# Designing an antibody against a DUF2087 domain

The target is a DUF2087 domain-containing protein from the Bacteroidota/Chlorobiota group: MPYETELKGFLDKEGKLKQWPSKQDKRKAALDMISEKFETDKTYNEKEVNEMIKTAISFGDHQTVRRELVSAKILDRTPDGAKYWKVMQTERPGTNFDVPK

The starting antibody Fv, numbered sequentially along each chain, is: VH: QVQLQESGPGLVKPSETLSLTCTVSGYSITGEYRLNWIRQPFGKGLEWMGYIHDDGHVSFNPSLKNRVTISRDTSKNQFSLKLSSVTAADTAVYYCARSDLRGELHYWGQGTTVTVSS VL: DIQMTQSPSSLSASVGDRVTITCRASQDIFGRVNWYQQKPGKAPKLLIYYANKLQSGVPSRFSGSGSGTDYTFTISSLQPEDIATYFCQQSWSTPLTFGGGTKLEIK

Computed backbone of the complex, before any changes:
């Protein structure tokens, strides 16, 4: 049960996150759950990212969740928001090593 | 071996258009990195002017009030800057630079000085 | 736009000193800060990216740290060749913005 125990009290009956947790361990678990909506080796525009987050939450602040996915290094993005991708740890500075095509 | 080299007139009259070209070697400008223009007024800080995407789309600094055009010529592996309606405040060293998708500026040209004077 | 406030604007130190330069962002930039060295008449050179990652070929006496809005660049033992102006730059959001710079001199 990867998230039901860790996120007890934060999930609705459909398994969506119903509120943004205040504790960091709960926020990490929530972000890990939401990250499973995103495929490796794929890029997304911001509208697509928002829609995918909305499938995983039942509260109205997908923008906070999107920002937190990036700040936690689960997703990364261009500074203008044109592309998002799921992070694979980069080993080489100054390259697009972990950016999917 | 990525190298960038700015070229263009060093003197531009007020109200005219500043035009610069960056010649790129060791990298095809249709690749996935971003190609940037940055300027530095003498004795002052750096100002990002914009970058061109791999698909040709451009992101601009809004402080330049739509005076900036960034374009590319893929057959010459060059990208260019035009800045319209220049004033003395546009006097600066102009750099072209390549950044990764995160906006980290790893490769810079040597810079070219443009003076706006009557 | 995210303003980067860099301090000090100038700094004089002796060879072997530990040098610290700070940047404060006007909002959280989530570690998306880069540090550049610019020697007179030359283009900037990237030293540190993503707050604390050392660019290839950069000596280990250079380092970065920080989070949120507050970021620090450190030279652990100043060398004569470190005379330069140093800039921070945020890459969290366009427009990309730079700090005002710190001119470092050897006394």
């Amino acid at each position: 049960m990867p998230y039901e125990t860790e996120l007890k009290g934060f999930l609705d009956k459909e398994g969506k996150l119903k509120q943004w947790p205040s504790k960091q361990d709960k926020r990490k678990a929530a972000l890990d759950m939401i990250s499973e909506k995103f495929e490796t080796d794929k890029t997304y525009n911001e509208k697509e990212v928002n829609e995918m987050i909305k499938t995983a939450i039942s509260f109205g602040d997908h923008q906070t969740v999107r920002r937190e996915l990036v700040s936690a290094k689960i997703l990364d993005r261009t500074p203008d928001g044109a592309k998002y991708w799921k992070v694979m740890q980069t080993e080489r500075p100054g390259t697009n090593f972990d950016v999917p095509k | 071996q990525v190298q960038l080299q700015e070229s263009g007139p060093g003197l531009v009259k007020p109200s005219e258009t500043l035009s610069l070209t960056c010649t790129v070697s060791g990298y095809s400008i249709t690749g996935e990195y971003r190609l940037n223009w940055i300027r530095q007024p003498f004795g002052k800080g750096l100002e990002w002017m914009g970058y061109i995407h791999d698909d040709g789309h451009v992101s601009f600094n809004p402080s330049l009030k739509n005076r900036v055009t960034i374009s590319r010529d893929t057959s010459k592996n060059q990208f260019s800057l035009k800045l319209s309606s220049v004033t003395a405040a546009d006097t600066a060293v102009y750099y072209c630079a390549r950044s990764d998708l995160r906006g980290e500026l790893h490769y810079w040209g040597q810079g070219t000085t443009v003076t706006v004077s009557s | 736009d995210i303003q980067m406030t860099q301090s000090p604007s100038s700094l004089s130190a002796s060879v072997g000193d530990r040098v610290t330069i700070t940047c404060r962002a006007s909002q959280d930039i989530f570690g998306r800060v880069n540090w550049y060295q610019q020697k007179p008449g030359k283009a900037p050179k990237l030293l540190i990216y993503y707050a604390n990652k050392l660019q290839s070929g950069v000596p280990s006496r250079f380092s970065g740290s920080g989070s949120g809005t507050d970021y620090t660049f450190t030279i652990s033992s100043l060398q004569p060749e470190d005379i330069a102006t140093y800039f921070c730059q945020q890459s969290w959001s366009t427009p990309l913005t730079f700090g005002g710079g710190t001119k470092l001199e050897i006394k």

Every structure and effect on binding described here comes from computation rather than experiment.

## Loops of both chains

Problem: What does light-chain G31D, in CDR-L1, do to the starting design?

Solution: Predicted binding is stronger. Glycine has no lasting contact, whereas aspartate rests against target K73 and forms a salt bridge. That charge pairing probably outweighs the contacts with target T95 and N96 lost as the antibody shifts. This candidate becomes the current lead.

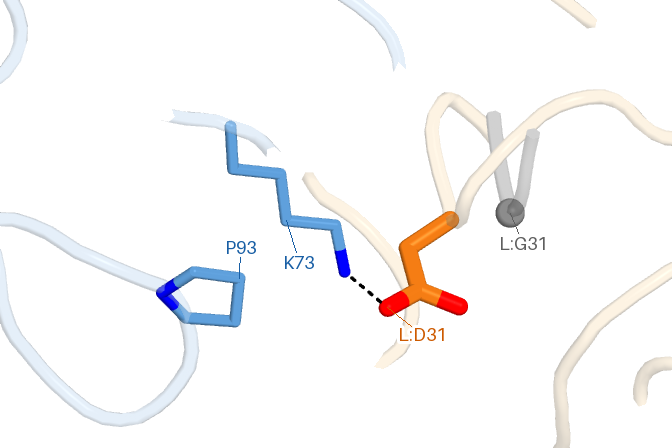
Light-chain G31D near target K73 and P93, with the old residue gray, the new orange and the target's residues blue. Dashes in these pictures mark polar contacts in a single prediction; only those that persist from model to model count as bonds in the text.

Problem: How do heavy-chain S59R (CDR-H2) and L101D (CDR-H3) fare together?

Solution: Predicted affinity decreases sharply, and the antibody cannot be placed reliably. In the lead, S59 hydrogen-bonds to target D80, while L101 lies against target T78, W85 and V99. Arginine may be too bulky, or aspartate too polar; this candidate cannot distinguish them.

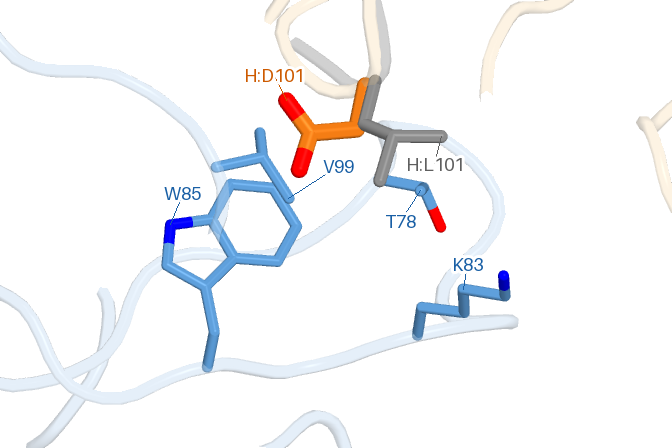
Heavy-chain L101D overlaid on the earlier pose, near target T78, K83, W85 and V99.

Problem: What follows from light-chain K53L in CDR-L2?

Solution: Predicted binding is much weaker, with no trustworthy pose. Lysine touches target T95 and hydrogen-bonds to its backbone. Leucine's side chain cannot donate that bond, which may contribute.

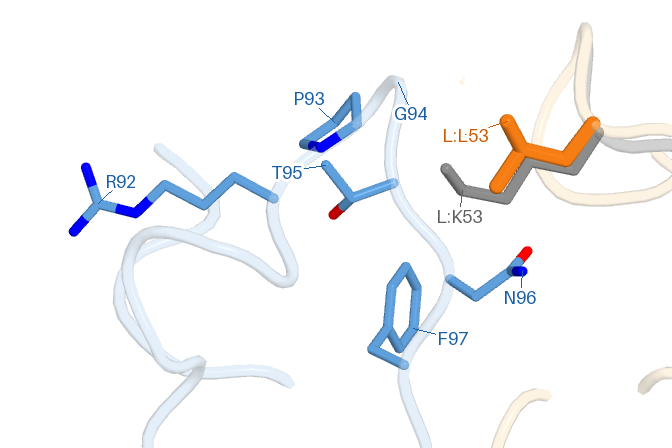
Light-chain K53L overlaid on the earlier pose, beside target R92 through F97.

Problem: How does heavy-chain R102N, in CDR-H3, compare with the current lead?

Solution: It is expected to reduce affinity. Arginine contacts target W85 and forms a salt bridge with target D76. The shorter, neutral asparagine keeps only W85, suggesting that reach and positive charge matter here.

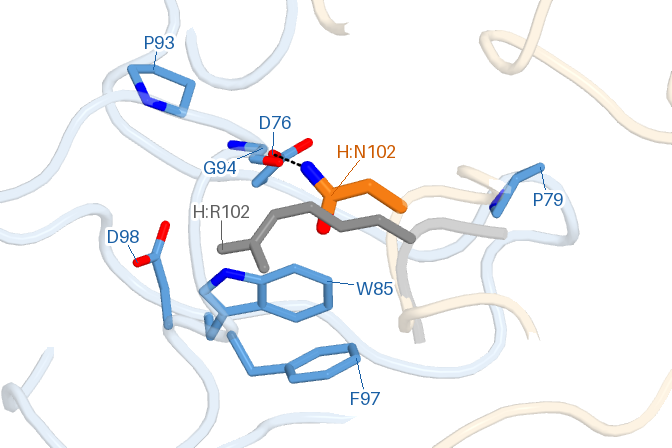
Heavy-chain R102N with nearby target residues, including D76 and W85.

## Around target P79, D80 and K83

Problem: What happens with light-chain S91Y, S93R and T94A, all in CDR-L3?

Solution: Predicted affinity is essentially unchanged, so the lead stays. Tyrosine, like serine, only grazes target P79, and the new arginine approaches the similarly charged target R77. Alanine keeps threonine's contacts with target P79 and D80, including a hydrogen bond between backbones that needs no particular side chain.

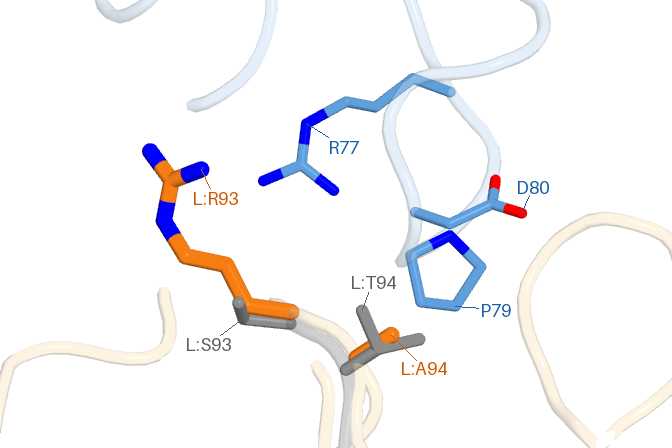
Light-chain T94A and S93R near target R77, P79 and D80.

Problem: What is the effect of light-chain L96H in CDR-L3?

Solution: It is computed to be highly unfavorable. Both residues touch target P79, although heavy-chain S59 loses its packing against target D80. A polar imidazole may suit the proline ring poorly, but the contacts hardly explain so large a drop.

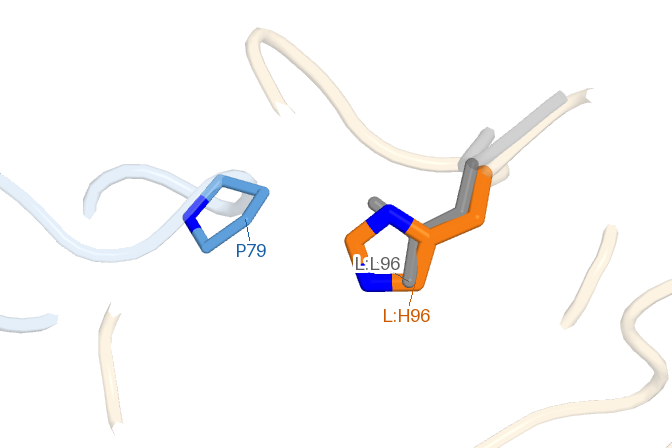
Light-chain L96H beside target P79.

Problem: How does heavy-chain D54Q, in CDR-H2, affect binding?

Solution: Predicted affinity falls steeply. Aspartate forms a salt bridge with target K83, which neutral glutamine merely brushes. The antibody shifts, and heavy-chain R102 loses contact with target W85. The charge pair appears to anchor this loop.

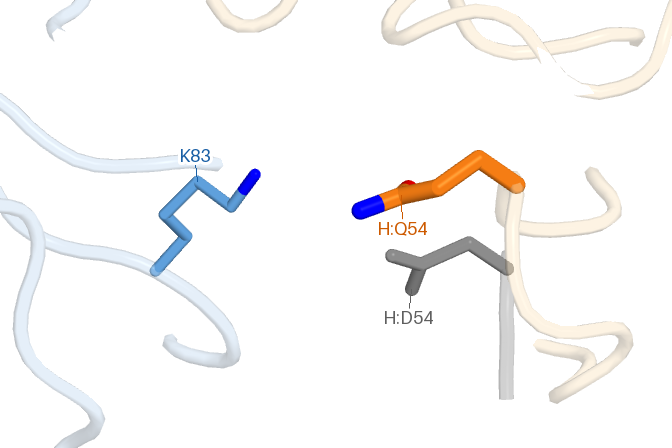
Heavy-chain D54Q beside target K83.

Problem: What comes of combining light-chain D31S (CDR-L1), Q55E (CDR-L2) and T94V (CDR-L3)?

Solution: Predicted binding is weaker. Serine gives up aspartate's salt bridge and packing with target K73. Position 55 has no stable contact either way, and valine preserves threonine's contacts with target P79 and D80. The missing bridge is the likeliest cause, though it is not isolated.

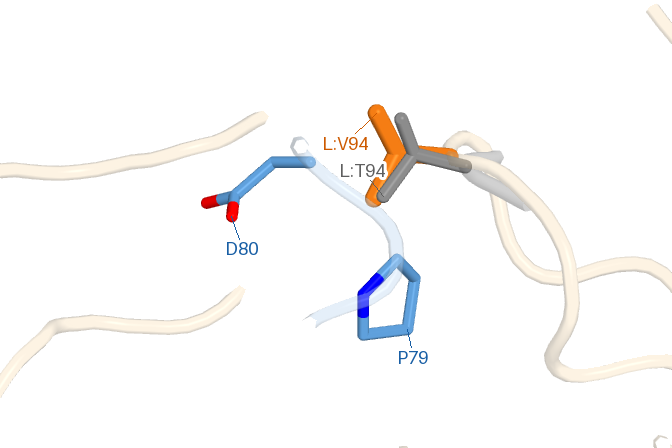
Light-chain T94V near target P79 and D80.

Problem: What does heavy-chain S59R do alone?

Solution: It is expected to reduce affinity greatly, again leaving no reliable pose. Although arginine complements target D80 in charge, it probably cannot fit where serine hydrogen-bonds at close range. This mutation could account for the earlier pair's result, leaving heavy-chain L101D unresolved.

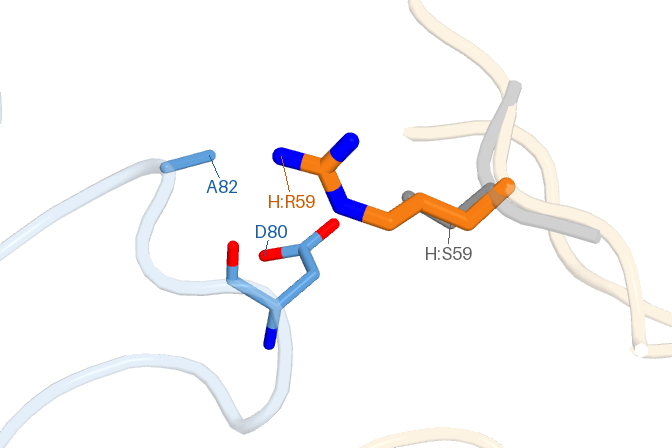
Heavy-chain S59R overlaid on the earlier pose, near target D80 and A82.

## The target's C-terminal tail and the region near R77

Problem: How do heavy-chain H106Y (CDR-H3) and light-chain S93D (CDR-L3) perform together?

Solution: Predicted affinity increases. Tyrosine meets target K101, where histidine had no persistent partner. Aspartate replaces serine's glancing contact with target P79 with a salt bridge to target R77. Heavy-chain Y33, R98 and D100 also gain bonds to the target's tail at P100 and K101. Either mutation could be responsible, and both enter the current lead.

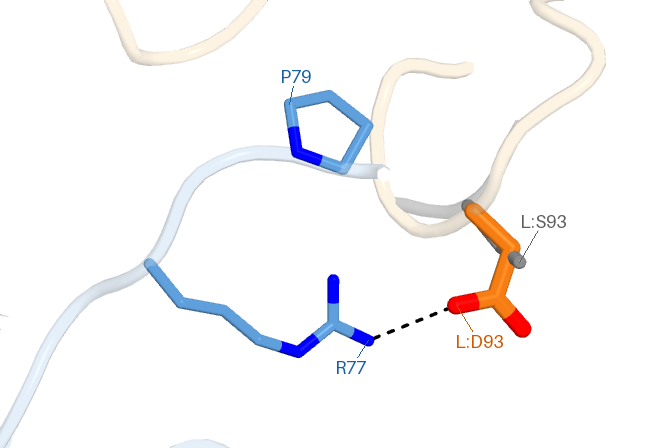
Light-chain S93D near target R77 and P79.

Problem: What results from heavy-chain R34L (CDR-H1) and R98L (CDR-H3) with light-chain L54M (CDR-L2)?

Solution: The combination is computed to be favorable. R34 sat near the similarly charged target K83, and R98 bonded to the backbone of target K101. Neither leucine keeps a regular contact, and light-chain position 54 has none before or after.

The antibody shifts, shedding further tail contacts, while heavy-chain Y51 gains a bond to the backbone of target D80 and heavy-chain H53 settles against target T78 and K83. Relieved repulsion is a plausible but unisolated cause. All three mutations join the current lead.

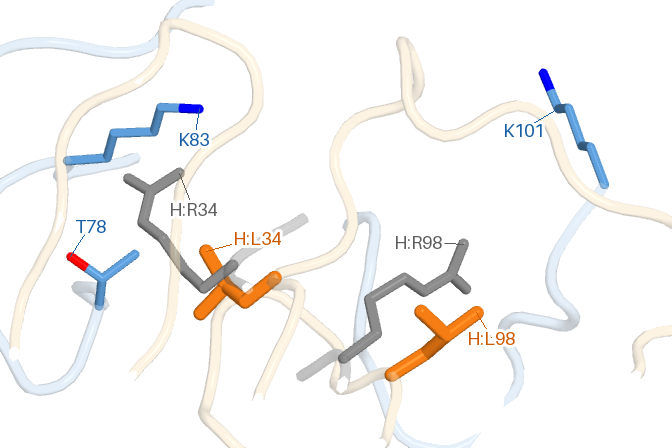
Heavy-chain R34L and R98L with target T78, K83 and K101.

Problem: What do light-chain N52D and Q55D, both in CDR-L2, change?

Solution: Predicted binding stays about level, and neither is retained. Neither original residue engages the target consistently, and only D55 gains a partner, a salt bridge with target K101. A charge pair at this possibly mobile chain end may be worth little.

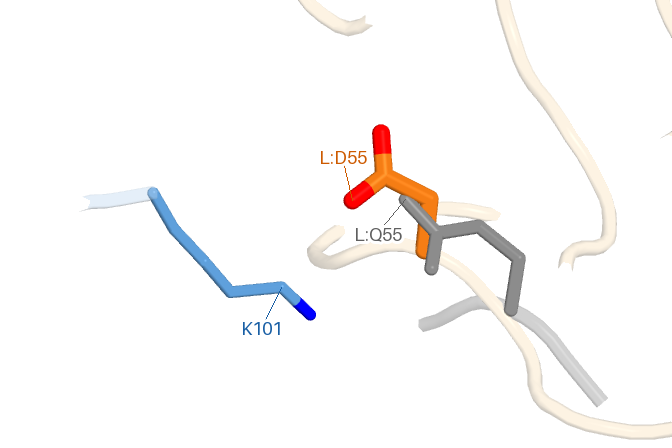
Light-chain Q55D beside target K101.

Problem: How does light-chain L96V, in CDR-L3, compare?

Solution: It is computed to be neutral, so leucine stays. Valine still lies against target P79. Heavy-chain contacts with target P79 and K101 appear, while light-chain contacts with target V70, K73 and R77 disappear. Given histidine's result, this position seems to prefer an aliphatic side chain.

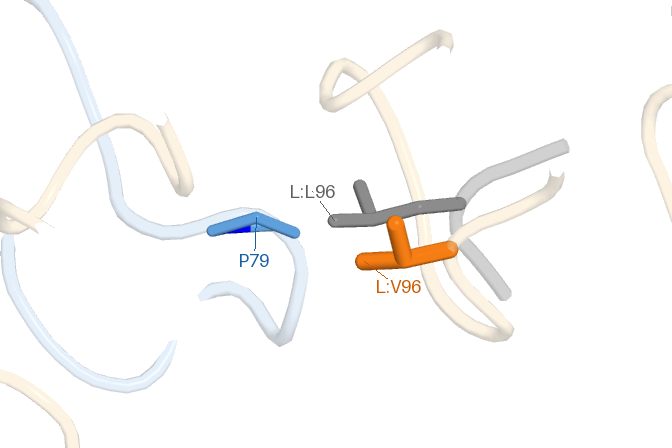
Light-chain L96V beside target P79.

Problem: What happens with heavy-chain H57L (CDR-H2) and Y106K (CDR-H3)?

Solution: Predicted affinity holds steady, and the lead is unchanged. Histidine skims target D80 and A82; leucine skims only A82. Tyrosine, by now only lightly touching target G94 and T95, gives way to a lysine against target F97. Both positions appear tolerant.

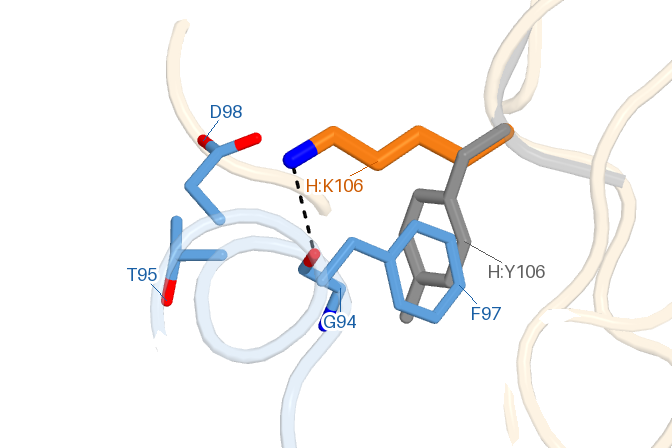
Heavy-chain Y106K near target G94, T95, F97 and D98.

## CDR-H2 and the target's D80 loop

Problem: How does heavy-chain Y51R (CDR-H2) fare with light-chain K53N (CDR-L2) and D93E (CDR-L3)?

Solution: The set is expected to reduce affinity. Tyrosine packs against target D80 and hydrogen-bonds to both its side chain and backbone; arginine offers only a salt bridge, and heavy-chain H53 loses target K83. Glutamate drops aspartate's bridge to target R77. K53 has no lasting contact in this lead, and asparagine just grazes target P93. Losing tyrosine's close fit may matter, but the effects are entangled.

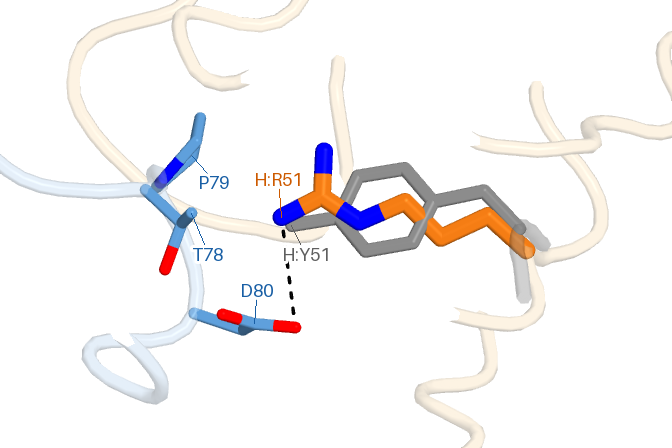
Heavy-chain Y51R near target T78, P79 and D80.

Problem: What about heavy-chain Y51L (CDR-H2) and E104N (CDR-H3) with light-chain D31W (CDR-L1)?

Solution: Predicted affinity decreases, and the antibody shifts. Leucine lacks tyrosine's hydroxyl and scarcely reaches target D80. Tryptophan touches target K73 but cannot replace aspartate's salt bridge. Asparagine loses glutamate's faint contact with target G94. Either of the first two losses could explain the decline.

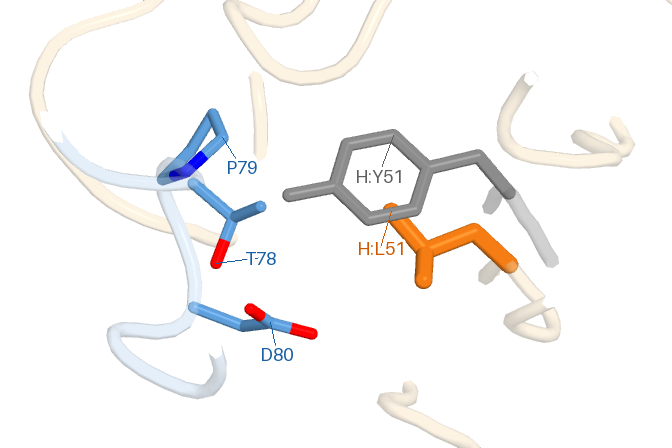
Heavy-chain Y51L near target T78, P79 and D80.

Problem: What does heavy-chain V58T, in CDR-H2, do?

Solution: Predicted binding is about the same, so valine stays. Neither of these similarly shaped residues holds a target contact. The bridge from light-chain D93 to target R77 disappears without evident cost, suggesting that it is not essential.

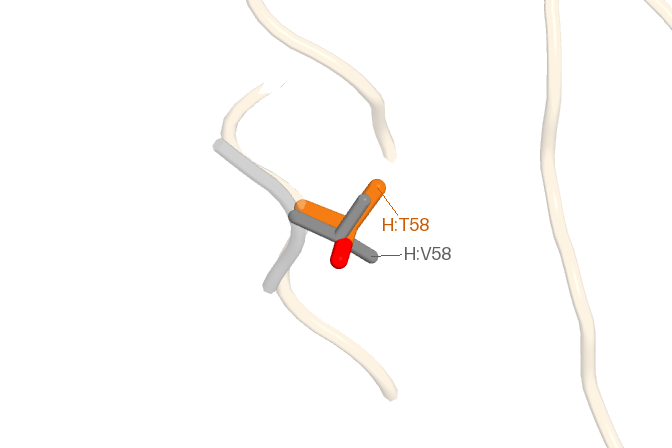
Heavy-chain V58T, with no target residue close enough to show.

## What this target wants from a binder

The best design carries heavy-chain R34L, R98L and H106Y and light-chain G31D, L54M and S93D. Its predicted binding is far stronger than the starting design's, with moderate confidence in the modelled interface.

Its sequence is: VH: QVQLQESGPGLVKPSETLSLTCTVSGYSITGEYLLNWIRQPFGKGLEWMGYIHDDGHVSFNPSLKNRVTISRDTSKNQFSLKLSSVTAADTAVYYCALSDLRGELYYWGQGTTVTVSS VL: DIQMTQSPSSLSASVGDRVTITCRASQDIFDRVNWYQQKPGKAPKLLIYYANKMQSGVPSRFSGSGSGTDYTFTISSLQPEDIATYFCQQSWDTPLTFGGGTKLEIK

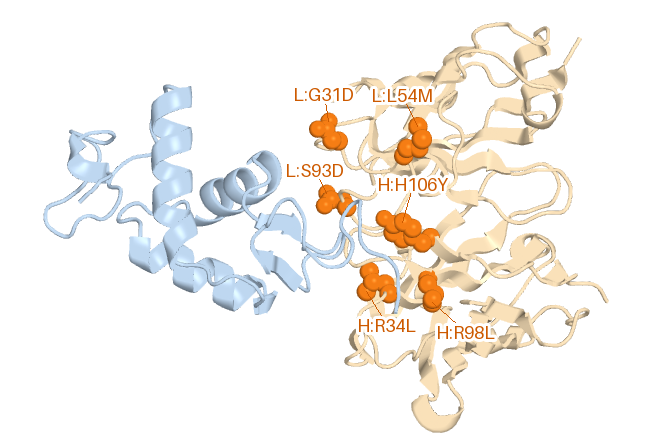
The final complex, with the target pale blue, the antibody pale orange and mutated side chains as orange spheres.

The predictions favor three charge pairs: light-chain D31 with target K73, heavy-chain D54 with target K83, and heavy-chain R102 with target D76. Around target D80 they favor a small hydrogen-bonding residue at heavy-chain 59 and, less certainly, tyrosine at heavy-chain 51. Against target P79, they favor leucine or valine at light-chain 96.

Heavy-chain H53 and L101 and light-chain F30, R32, Y50 and W92 also line the interface, though their individual worth is untested. Light-chain 94 bonds through its backbone and appears more permissive, while contacts with the target's tail come and go.

The predictions argue against neutralizing the three charge pairs, placing arginine at heavy-chain 59, or introducing histidine at light-chain 96. Leucine at light-chain 53 also fares badly in the early lead where it is tried. Removing positive charge near target K83 may help, but an added salt bridge does not by itself ensure higher predicted affinity.